User: The target is the Fe2OG dioxygenase domain of mouse procollagen-lysine,2-oxoglutarate 5-dioxygenase 2.

Target sequence: KGFALLNFVVKYSPERQRSLRPHHDASTFTINIALNNVGEDFQGGGCKFLRYNCSIESPRKGWSFMHPGRLTHLHEGLPVKNGTRYIAVSFIDP

Starting antibody Fv, with heavy (HC) and light (LC) chains each numbered sequentially: VH: EVQLVQSGAEVKKPGSSVKVSCKASGGTFSDLFISWVRQAPGQGLEWMGVIMVSIDGTNYAQKFQGRVTITADESTSTAYMELSSLRSEDTAVYYCARLDPRSTSFDYWGQGTLVTVSS VL: NFMLTQPHSVSESPGKTVTISCTRSSGSIDDTYLQWYQQRPGSAPTTVIYEDDKRPSGVPDRFSGSIDSSSNSASLTISGLKTEDEADYYCQSYDNSVYEFVFGGGTKLTVL

Predicted complex (target, then binder):
Amino acid sequence: KGFALLNFVVKYSPERQRSLRPHHDASTFTINIALNNVGEDFQGGGCKFLRYNCSIESPRKGWSFMHPGRLTHLHEGLPVKNGTRYIAVSFIDP
Amino acid sequence: EVQLVQSGAEVKKPGSSVKVSCKASGGTFSDLFISWVRQAPGQGLEWMGVIMVSIDGTNYAQKFQGRVTITADESTSTAYMELSSLRSEDTAVYYCARLDPRSTSFDYWGQGTLVTVSS
Amino acid sequence: NFMLTQPHSVSESPGKTVTISCTRSSGSIDDTYLQWYQQRPGSAPTTVIYEDDKRPSGVPDRFSGSIDSSSNSASLTISGLKTEDEADYYCQSYDNSVYEFVFGGGTKLTVL
Repeated sequence: KGFALLNFVVKYSPERQRSLRPHHDASTFTINIALNNVGEDFQGGGCKFLRYNCSIESPRKGWSFMHPGRLTHLHEGLPVKNGTRYIAVSFIDP
Repeated sequence: EVQLVQSGAEVKKPGSSVKVSCKASGGTFSDLFISWVRQAPGQGLEWMGVIMVSIDGTNYAQKFQGRVTITADESTSTAYMELSSLRSEDTAVYYCARLDPRSTSFDYWGQGTLVTVSS
Repeated sequence: NFMLTQPHSVSESPGKTVTISCTRSSGSIDDTYLQWYQQRPGSAPTTVIYEDDKRPSGVPDRFSGSIDSSSNSASLTISGLKTEDEADYYCQSYDNSVYEFVFGGGTKLTVL
């Protein structure tokens, strides 16, 4: 039996976005894919992994990062300061 | 247990928009995945899209892309589906349902909302 | 994109066994889980089978689900058929290629 790959588009803006509170994903692995450009379309954003005190700043359009979803990878979103950030989030084997 | 209660029936004119609400209770709203599924009279079930409440992330069926918007309001534990540029073919019962991401199944359903599009 | 094809209607007598098929048109039915829903007139659907062959709490064991990989199909089997089983039945799966949920066309079960 194969496994599901769920995919979602997320929109962040100062009016409709806050830094997300720390959470785990309901997935085996999560892929975060930038759909537009930091510095041109928006400022700020990114993801912080609290257990490791490590942050990934918003990457350029088309770049991605992958992390485990559960347990050891508690993370939170970093706020968008202006403009609108779009990402795709893929959940592998949720 | 999660319960989903939807807003009442609506009658709309072609070209207008409708926004149906789905109030969730009996769980943690931010943990929910809420899908919208419609059913035209005498017809089958048709998936429209889903919101993952915790990240405010959406995915829409290609057929409805550009006409449907799904949102969630955490303060009222309510999801919404808005369908624009209505046509007579959009006459249907619209359901909200909780998606279980592990099984990819819809395990709790609202009671349905009839939307009638008529000139 | 794939479709799930079901017979339009099936009928059988009380106490007998009926099987409703659900055939996937392209790609493997084993790619993702398959569900079955029951819908009575005027009511929302309810789950009778999830994850191919599992029953939610409260669903009698006379409902069973199975997958036949060789014919690329799923089956819902209802034994000891009762008049209350008269309903529409839908299969449902998930399309990884386009990230969409797919329902079969539905089958009307008549219990005579």

All structures and binding outcomes here come from prediction rather than measurement.

Is binding to the target enhanced by LC D52Y?

Reply: No, predicted binding is essentially unaltered. This CDR-L2 aspartate forms a salt bridge with target K1, whereas tyrosine only grazes K1 and G2. LC D30 and T32 also lose backbone hydrogen bonds there, suggesting that this end of the target tolerates rearrangement. The starting design remains the current lead.

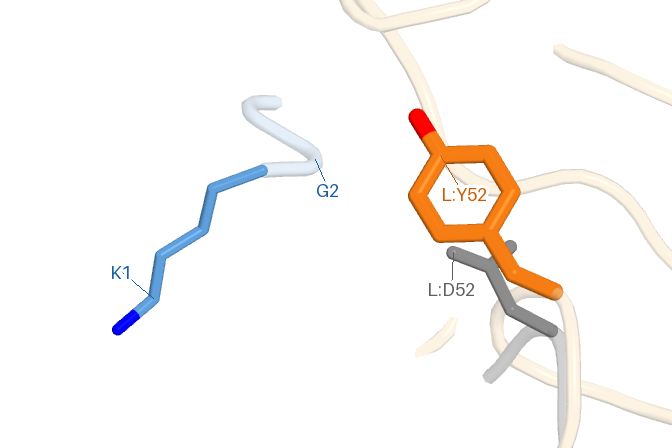
LC D52Y beside target K1 and G2, with the old side chain gray, the new one orange and target residues blue. In every panel, a dashed line is a polar contact in that particular model; the text counts only contacts that most of the models share.

User: Does HC F33H with LC D30T/D31K/Y33F outperform the current lead?

Reply: No, it is predicted to underperform badly. No reliable complex emerges, so the new contacts are unknown. In the lead, HC F33 packs against target F8, while the three CDR-L1 residues lie along target K1 to F3. A more polar ring beside F8, or added positive charge near K1, could be responsible.

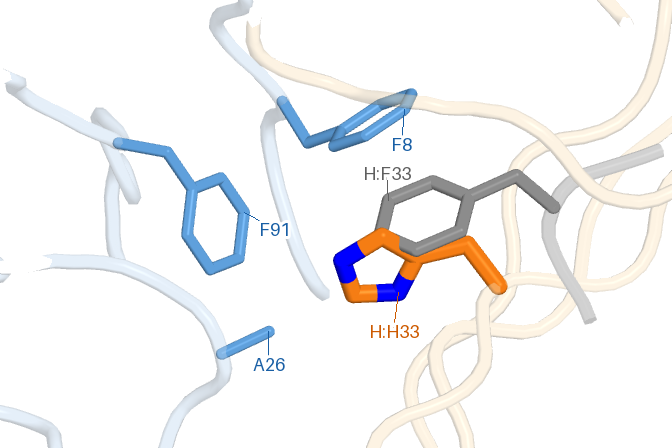
HC F33H with target F8, A26 and F91.

User: Does HC N59F with LC Y94F favour or disfavour binding?

Reply: It strongly disfavours predicted binding, and the antibody cannot be placed with confidence. HC N59 only skims target N7 and F8, but LC Y94 in CDR-L3 rests on target A4, L5 and L6 and hydrogen-bonds to the L5 backbone. Removing its hydroxyl may cost that bond, though neither mutation is tested alone.

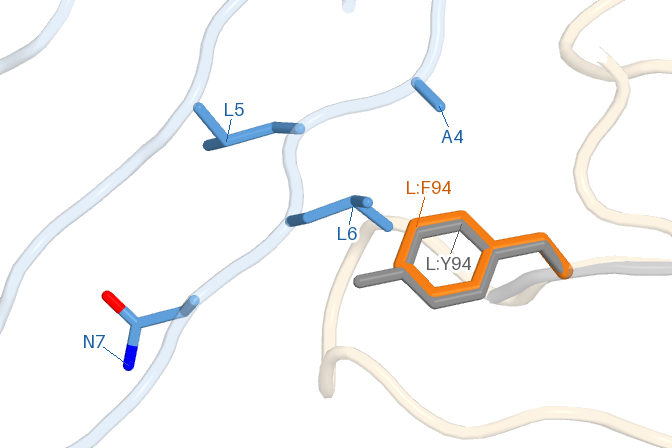
LC Y94F, overlaid on the lead's pose, with target A4, L5, L6 and N7.

User: Is the interaction likely to be reinforced by HC F33Y with LC D31Y?

Reply: No, it is expected to stay much as it is. HC Y33 packs against target F8 as phenylalanine does. LC Y31 gains hydrogen bonds to target G2 and F3, but these join backbone to backbone and do not use its ring. Neither mutation is kept.

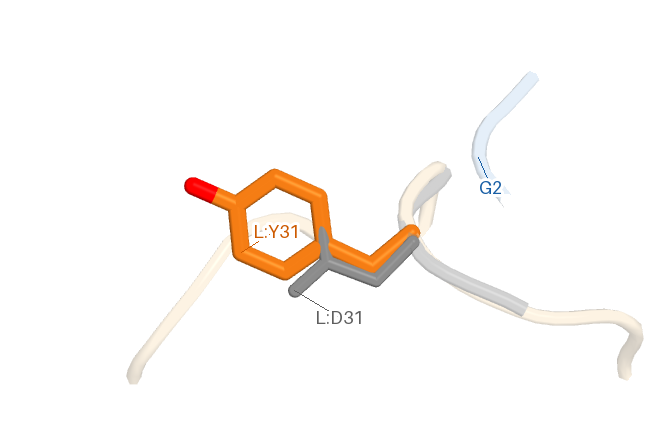
LC D31Y beside target G2.

User: Rate HC F33W/T58M/P101W with LC N96L as a modification.

Reply: Very harmful, most likely, with no dependable binding mode predicted. Two tryptophans may crowd the places where HC F33 meets target F8 and HC P101 meets target P94. Leucine also cannot reproduce the side-chain hydrogen bonds from LC N96 to the backbone of target F3 and L5.

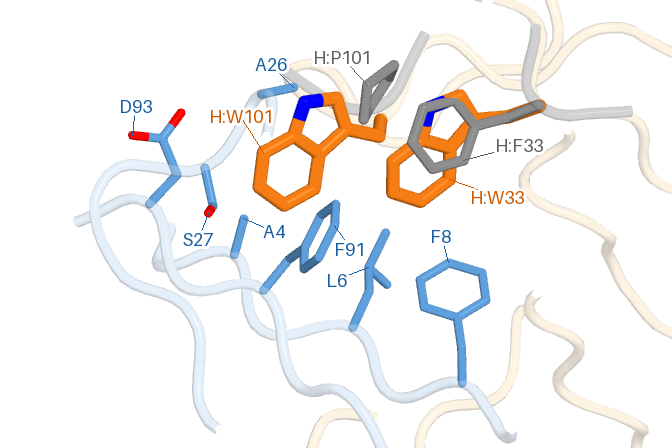
HC F33W/P101W with target A4, L6, F8, A26, S27, F91 and D93.

User: Is binding enhanced by HC D56N/R102K?

Reply: Yes, predicted binding is enhanced. In CDR-H3, HC R102 sits close to target R70, a like charge. Lysine is still positive, but it loses that close approach and just brushes target P94. In CDR-H2, HC N56 gives up the aspartate's salt bridge to target R16, while neighbouring HC I55 gains a backbone hydrogen bond to target Q17. Reduced repulsion may contribute, although the two mutations cannot be separated. This candidate becomes the current lead.

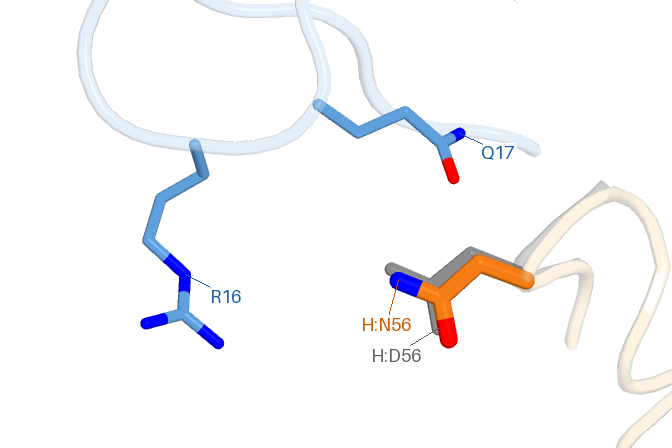
HC D56N with target R16 and Q17.

User: Does HC V50F/T58Q with LC T32D/D52Y outperform the current lead?

Reply: No, it falls far behind in the prediction and has no trustworthy pose. HC V50 packs against target F8, where phenylalanine may be too large. LC T32 and D52 both engage target K1, though the earlier tolerance of LC D52Y points suspicion toward the other mutations.

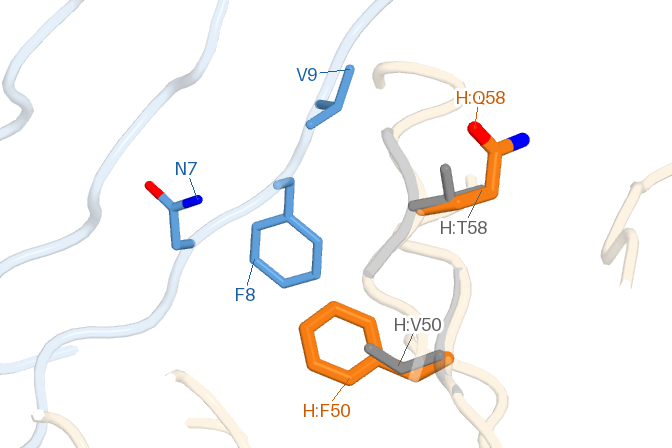
HC V50F/T58Q, overlaid on the lead's pose, with target N7, F8 and V9.

User: Comment on whether HC G57E with LC D30M/D31K/Y99S favours or disfavours binding.

Reply: It heavily disfavours modelled binding, leaving no credible complex to inspect. HC G57 lies beside the target strand from F8 to V10, perhaps with little room for a side chain. The candidate also removes the LC D30 charge that pairs with target K1 and the LC Y99 ring that covers target L5 and N7.

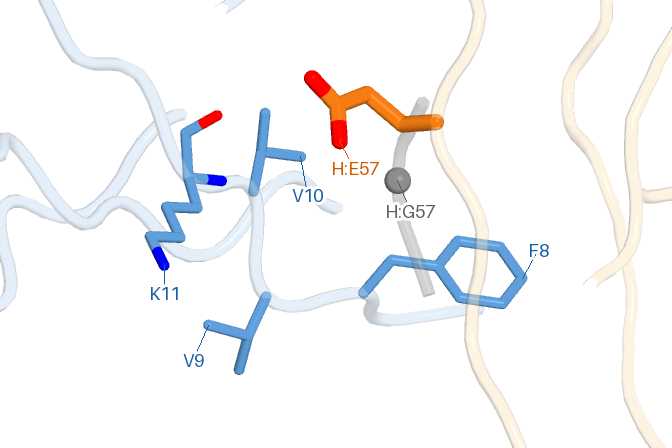
HC G57E with target F8, V9, V10 and K11.

User: Is the interaction likely to be reinforced by HC T58W with LC D30K/D52E/N96Y?

Reply: No, it is predicted to be undermined. HC W58 keeps the backbone hydrogen bond with target V9 and adds packing on V9 and K11, and LC E52 preserves the salt bridge to target K1. However, LC K30 loses the bonds to target K1 and G2, and LC Y96 loses those to the backbone of target F3 and L5. These polar losses plausibly outweigh the added packing.

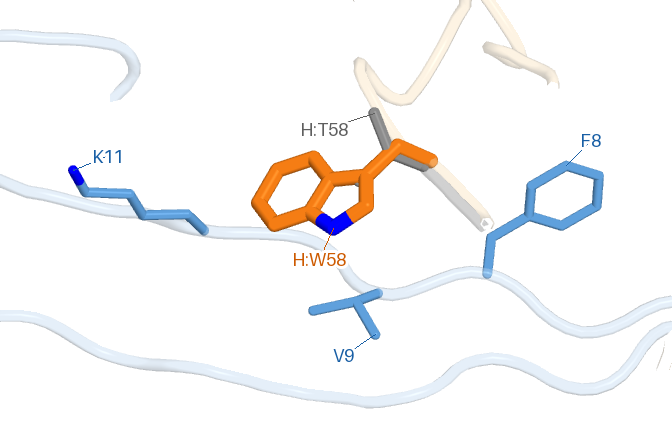
HC T58W with target F8, V9 and K11.

User: How does HC M52A rate?

Reply: Beneficial, according to the prediction. This CDR-H2 methionine touches target F8 and F91, whereas alanine reaches only F8. Its neighbours adjust: HC F33 now packs against target F91 and HC I55 against target F8 and V89, although some contacts lapse, including HC V50 with F8. A smaller residue seems to let the others settle onto this hydrophobic patch. The mutation joins the current lead.

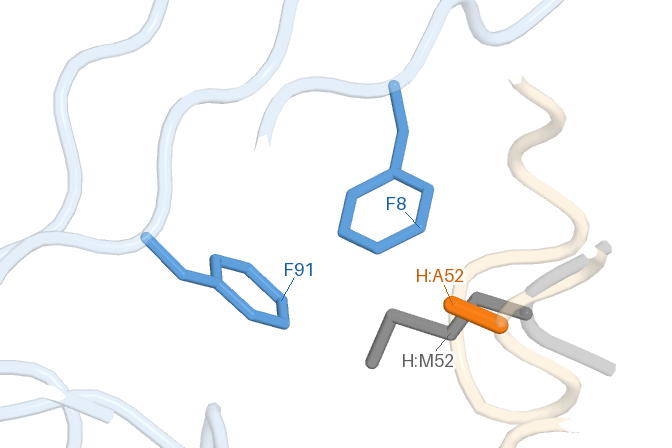
HC M52A with target F8 and F91.

User: Is binding enhanced by HC I55M/N56L/P101F with LC N96I?

Reply: No, computed binding is greatly diminished. HC F101 touches much more of the target than proline does, including L6, A26 and F91. Yet HC M55 loses target L20 and H23, HC L56 loses a hydrogen bond to target Q17, and LC I96 loses those to target F3 and L5. Extra hydrophobic surface appears a poor substitute for these specific contacts.

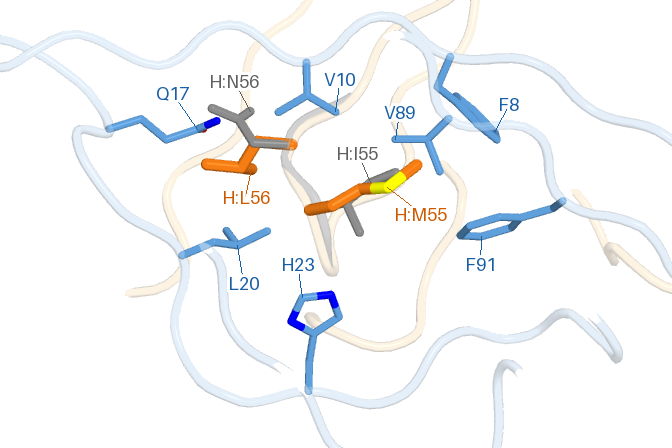
HC I55M/N56L with target F8, V10, Q17, L20, H23, V89 and F91.

User: Does HC P101I/K102T outperform the current lead?

Reply: No, it is expected to underperform. HC I101 keeps target P94 and adds L6, A26 and F91, while HC T102, like the lysine, hardly reaches P94. The contacts do not explain the decline. Proline's rigidity or lysine's charge may matter to CDR-H3.

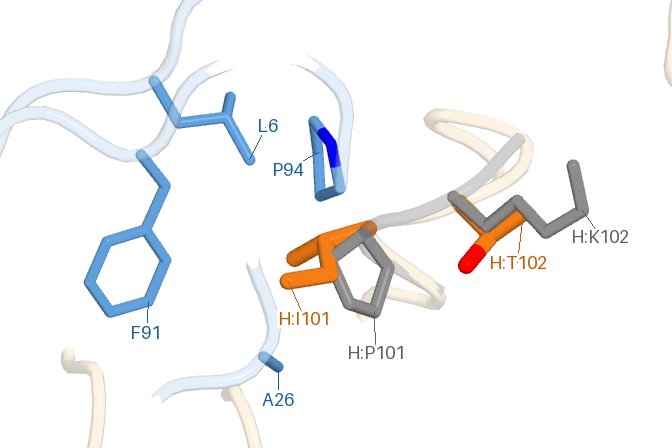
HC P101I/K102T with target L6, A26, F91 and P94.

User: Does HC S54T/T104Q/S105A with LC Y33E favour or disfavour binding?

Reply: It favours predicted binding. HC T54, with its extra methyl group, packs against target H23, and the longer HC Q104 packs against target A4, both previously marginal contacts. HC position 105 has no lasting contact before or after, and LC E33 lies against target K1 as the tyrosine does. HC V50 also regains target F8. Several small improvements in fit may add up, and all four mutations enter the current lead.

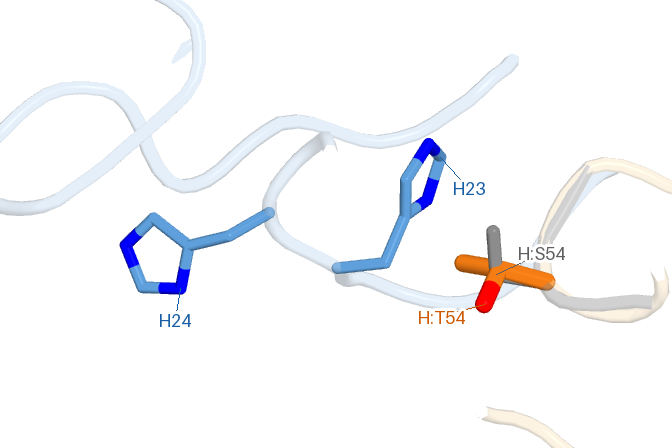
HC S54T with target H23 and H24.

User: Is the interaction likely to be reinforced by HC A52Y/G57V?

Reply: No, it is predicted to be severely undermined, with no convincing bound arrangement. Tyrosine puts bulk beside target F8, where trimming to alanine helps, and valine adds a branched side chain next to target V9 and V10. Crowding at either site is a reasonable inference.

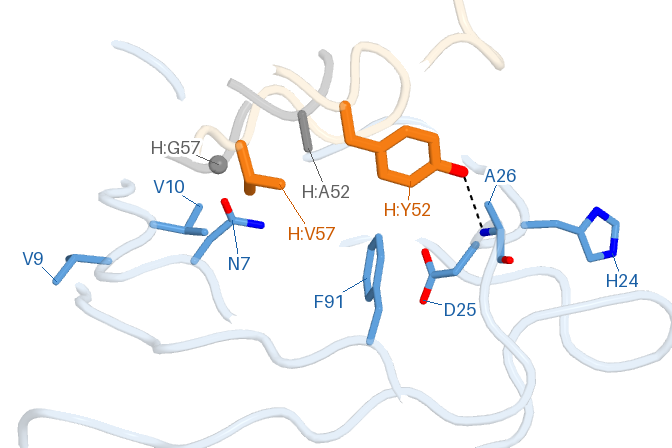
HC A52Y/G57V with target N7, V9, V10, H24, D25, A26 and F91.

User: Rate LC D30G/E33S/D52Y/Y99F as a modification.

Reply: Neutral, most likely, for modelled binding. LC F99 keeps the packing on target L5 and N7, so the hydroxyl looks dispensable. LC G30 loses a backbone bond to target G2, LC S33 loses packing on target K1, and LC Y52 trades the K1 salt bridge for packing. That end of the target again seems forgiving. The lead is unchanged.

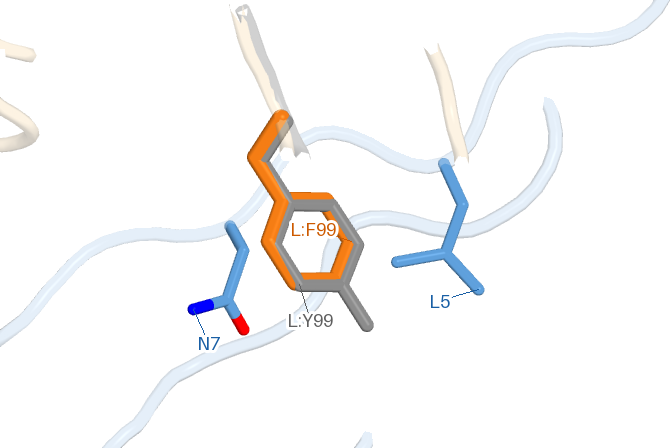
LC Y99F with target L5 and N7.

User: Is binding enhanced by HC K102F?

Reply: No, predicted binding is sharply diminished. In the current lead HC K102 packs against target P94, and phenylalanine does the same, so the contacts leave the drop unexplained. A rigid aromatic ring may suit this position less well than a flexible, charged chain.

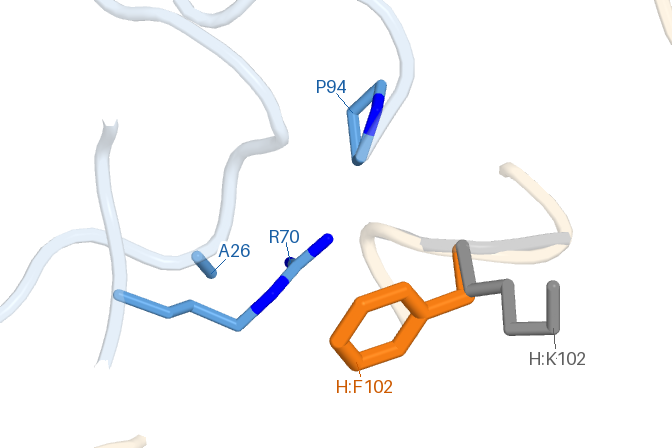
HC K102F with target A26, R70 and P94.

User: Does HC A52M/P101L outperform the current lead?

Reply: No, it is computed to underperform by a wide margin. HC M52 regains target F91, and HC L101 firms up proline's light contacts with target L6, A26 and P94. However, HC V50 loses target F8, and HC I55 loses both F8 and F91. This fits the idea that methionine obstructs its neighbours, though replacing proline may also contribute.

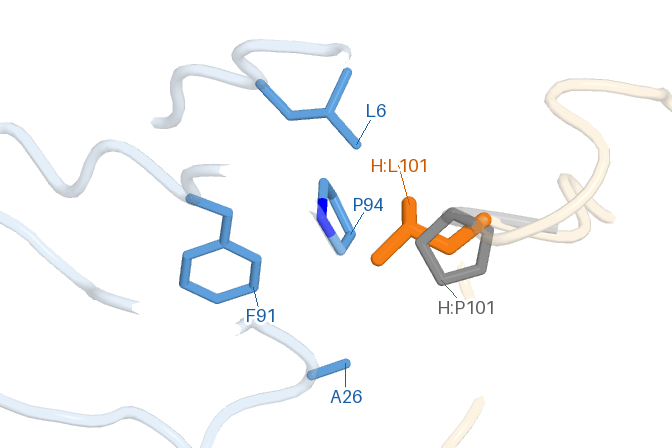
HC P101L with target L6, A26, F91 and P94.

User: Does HC I55L favour or disfavour binding?

Reply: It does neither in the prediction. Leucine retains target F8, V89 and F91 but drops isoleucine's contacts with V10, L20 and H23. Covering the central hydrophobic patch may be what matters most here. The lead keeps isoleucine.

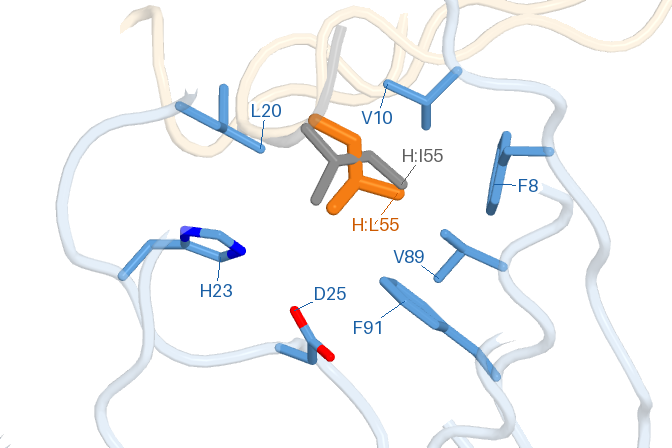
HC I55L with target F8, V10, L20, H23, D25, V89 and F91.

User: Which design is best overall, and what does this target want from a binder?

Reply: The best carries HC M52A/S54T/D56N/R102K/T104Q/S105A and LC Y33E, and its predicted binding is far better than the starting design's.

Final sequence: VH: EVQLVQSGAEVKKPGSSVKVSCKASGGTFSDLFISWVRQAPGQGLEWMGVIAVTINGTNYAQKFQGRVTITADESTSTAYMELSSLRSEDTAVYYCARLDPKSQAFDYWGQGTLVTVSS VL: NFMLTQPHSVSESPGKTVTISCTRSSGSIDDTELQWYQQRPGSAPTTVIYEDDKRPSGVPDRFSGSIDSSSNSASLTISGLKTEDEADYYCQSYDNSVYEFVFGGGTKLTVL

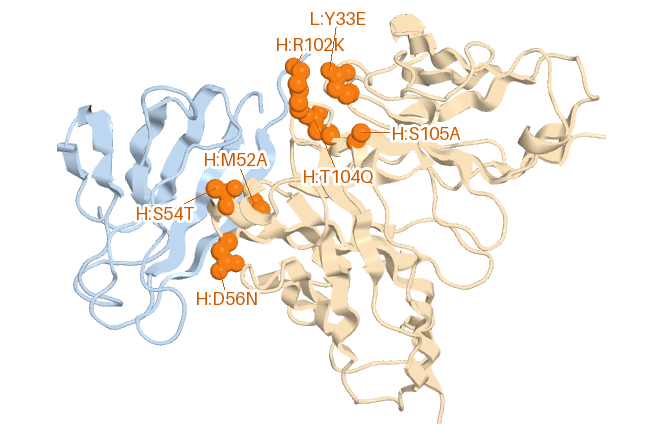
The final complex, with the target pale blue, the binder pale orange and side chains that differ from the start as orange spheres.

The predictions favour close but uncrowded hydrophobic packing around target F8, V89 and F91. That means an aromatic ring at HC 33, valine at HC 50, a small residue at HC 52, and isoleucine or leucine at HC 55. Around this patch, HC T54 meets target H23, HC N56 hydrogen-bonds to target Q17, HC K102 rests on target P94 and HC Q104 on target A4. Only HC M52A shows a benefit in isolation.

They also favour hydrogen bonds to the target's backbone, from HC T58 to V9, LC Y94 to L5, and LC N96 to F3 and L5, with an aromatic ring at LC 99 over target L5 and N7. Contacts with target K1 and G2 are more negotiable.

The predictions argue against phenylalanine at HC 102 and bulk at HC 52. Candidates that replace HC G57, HC P101, LC Y94 or LC N96, or put lysine at LC 30 or 31, also fare worse, though always alongside other mutations. Larger side chains often touch more of this target without improving predicted binding.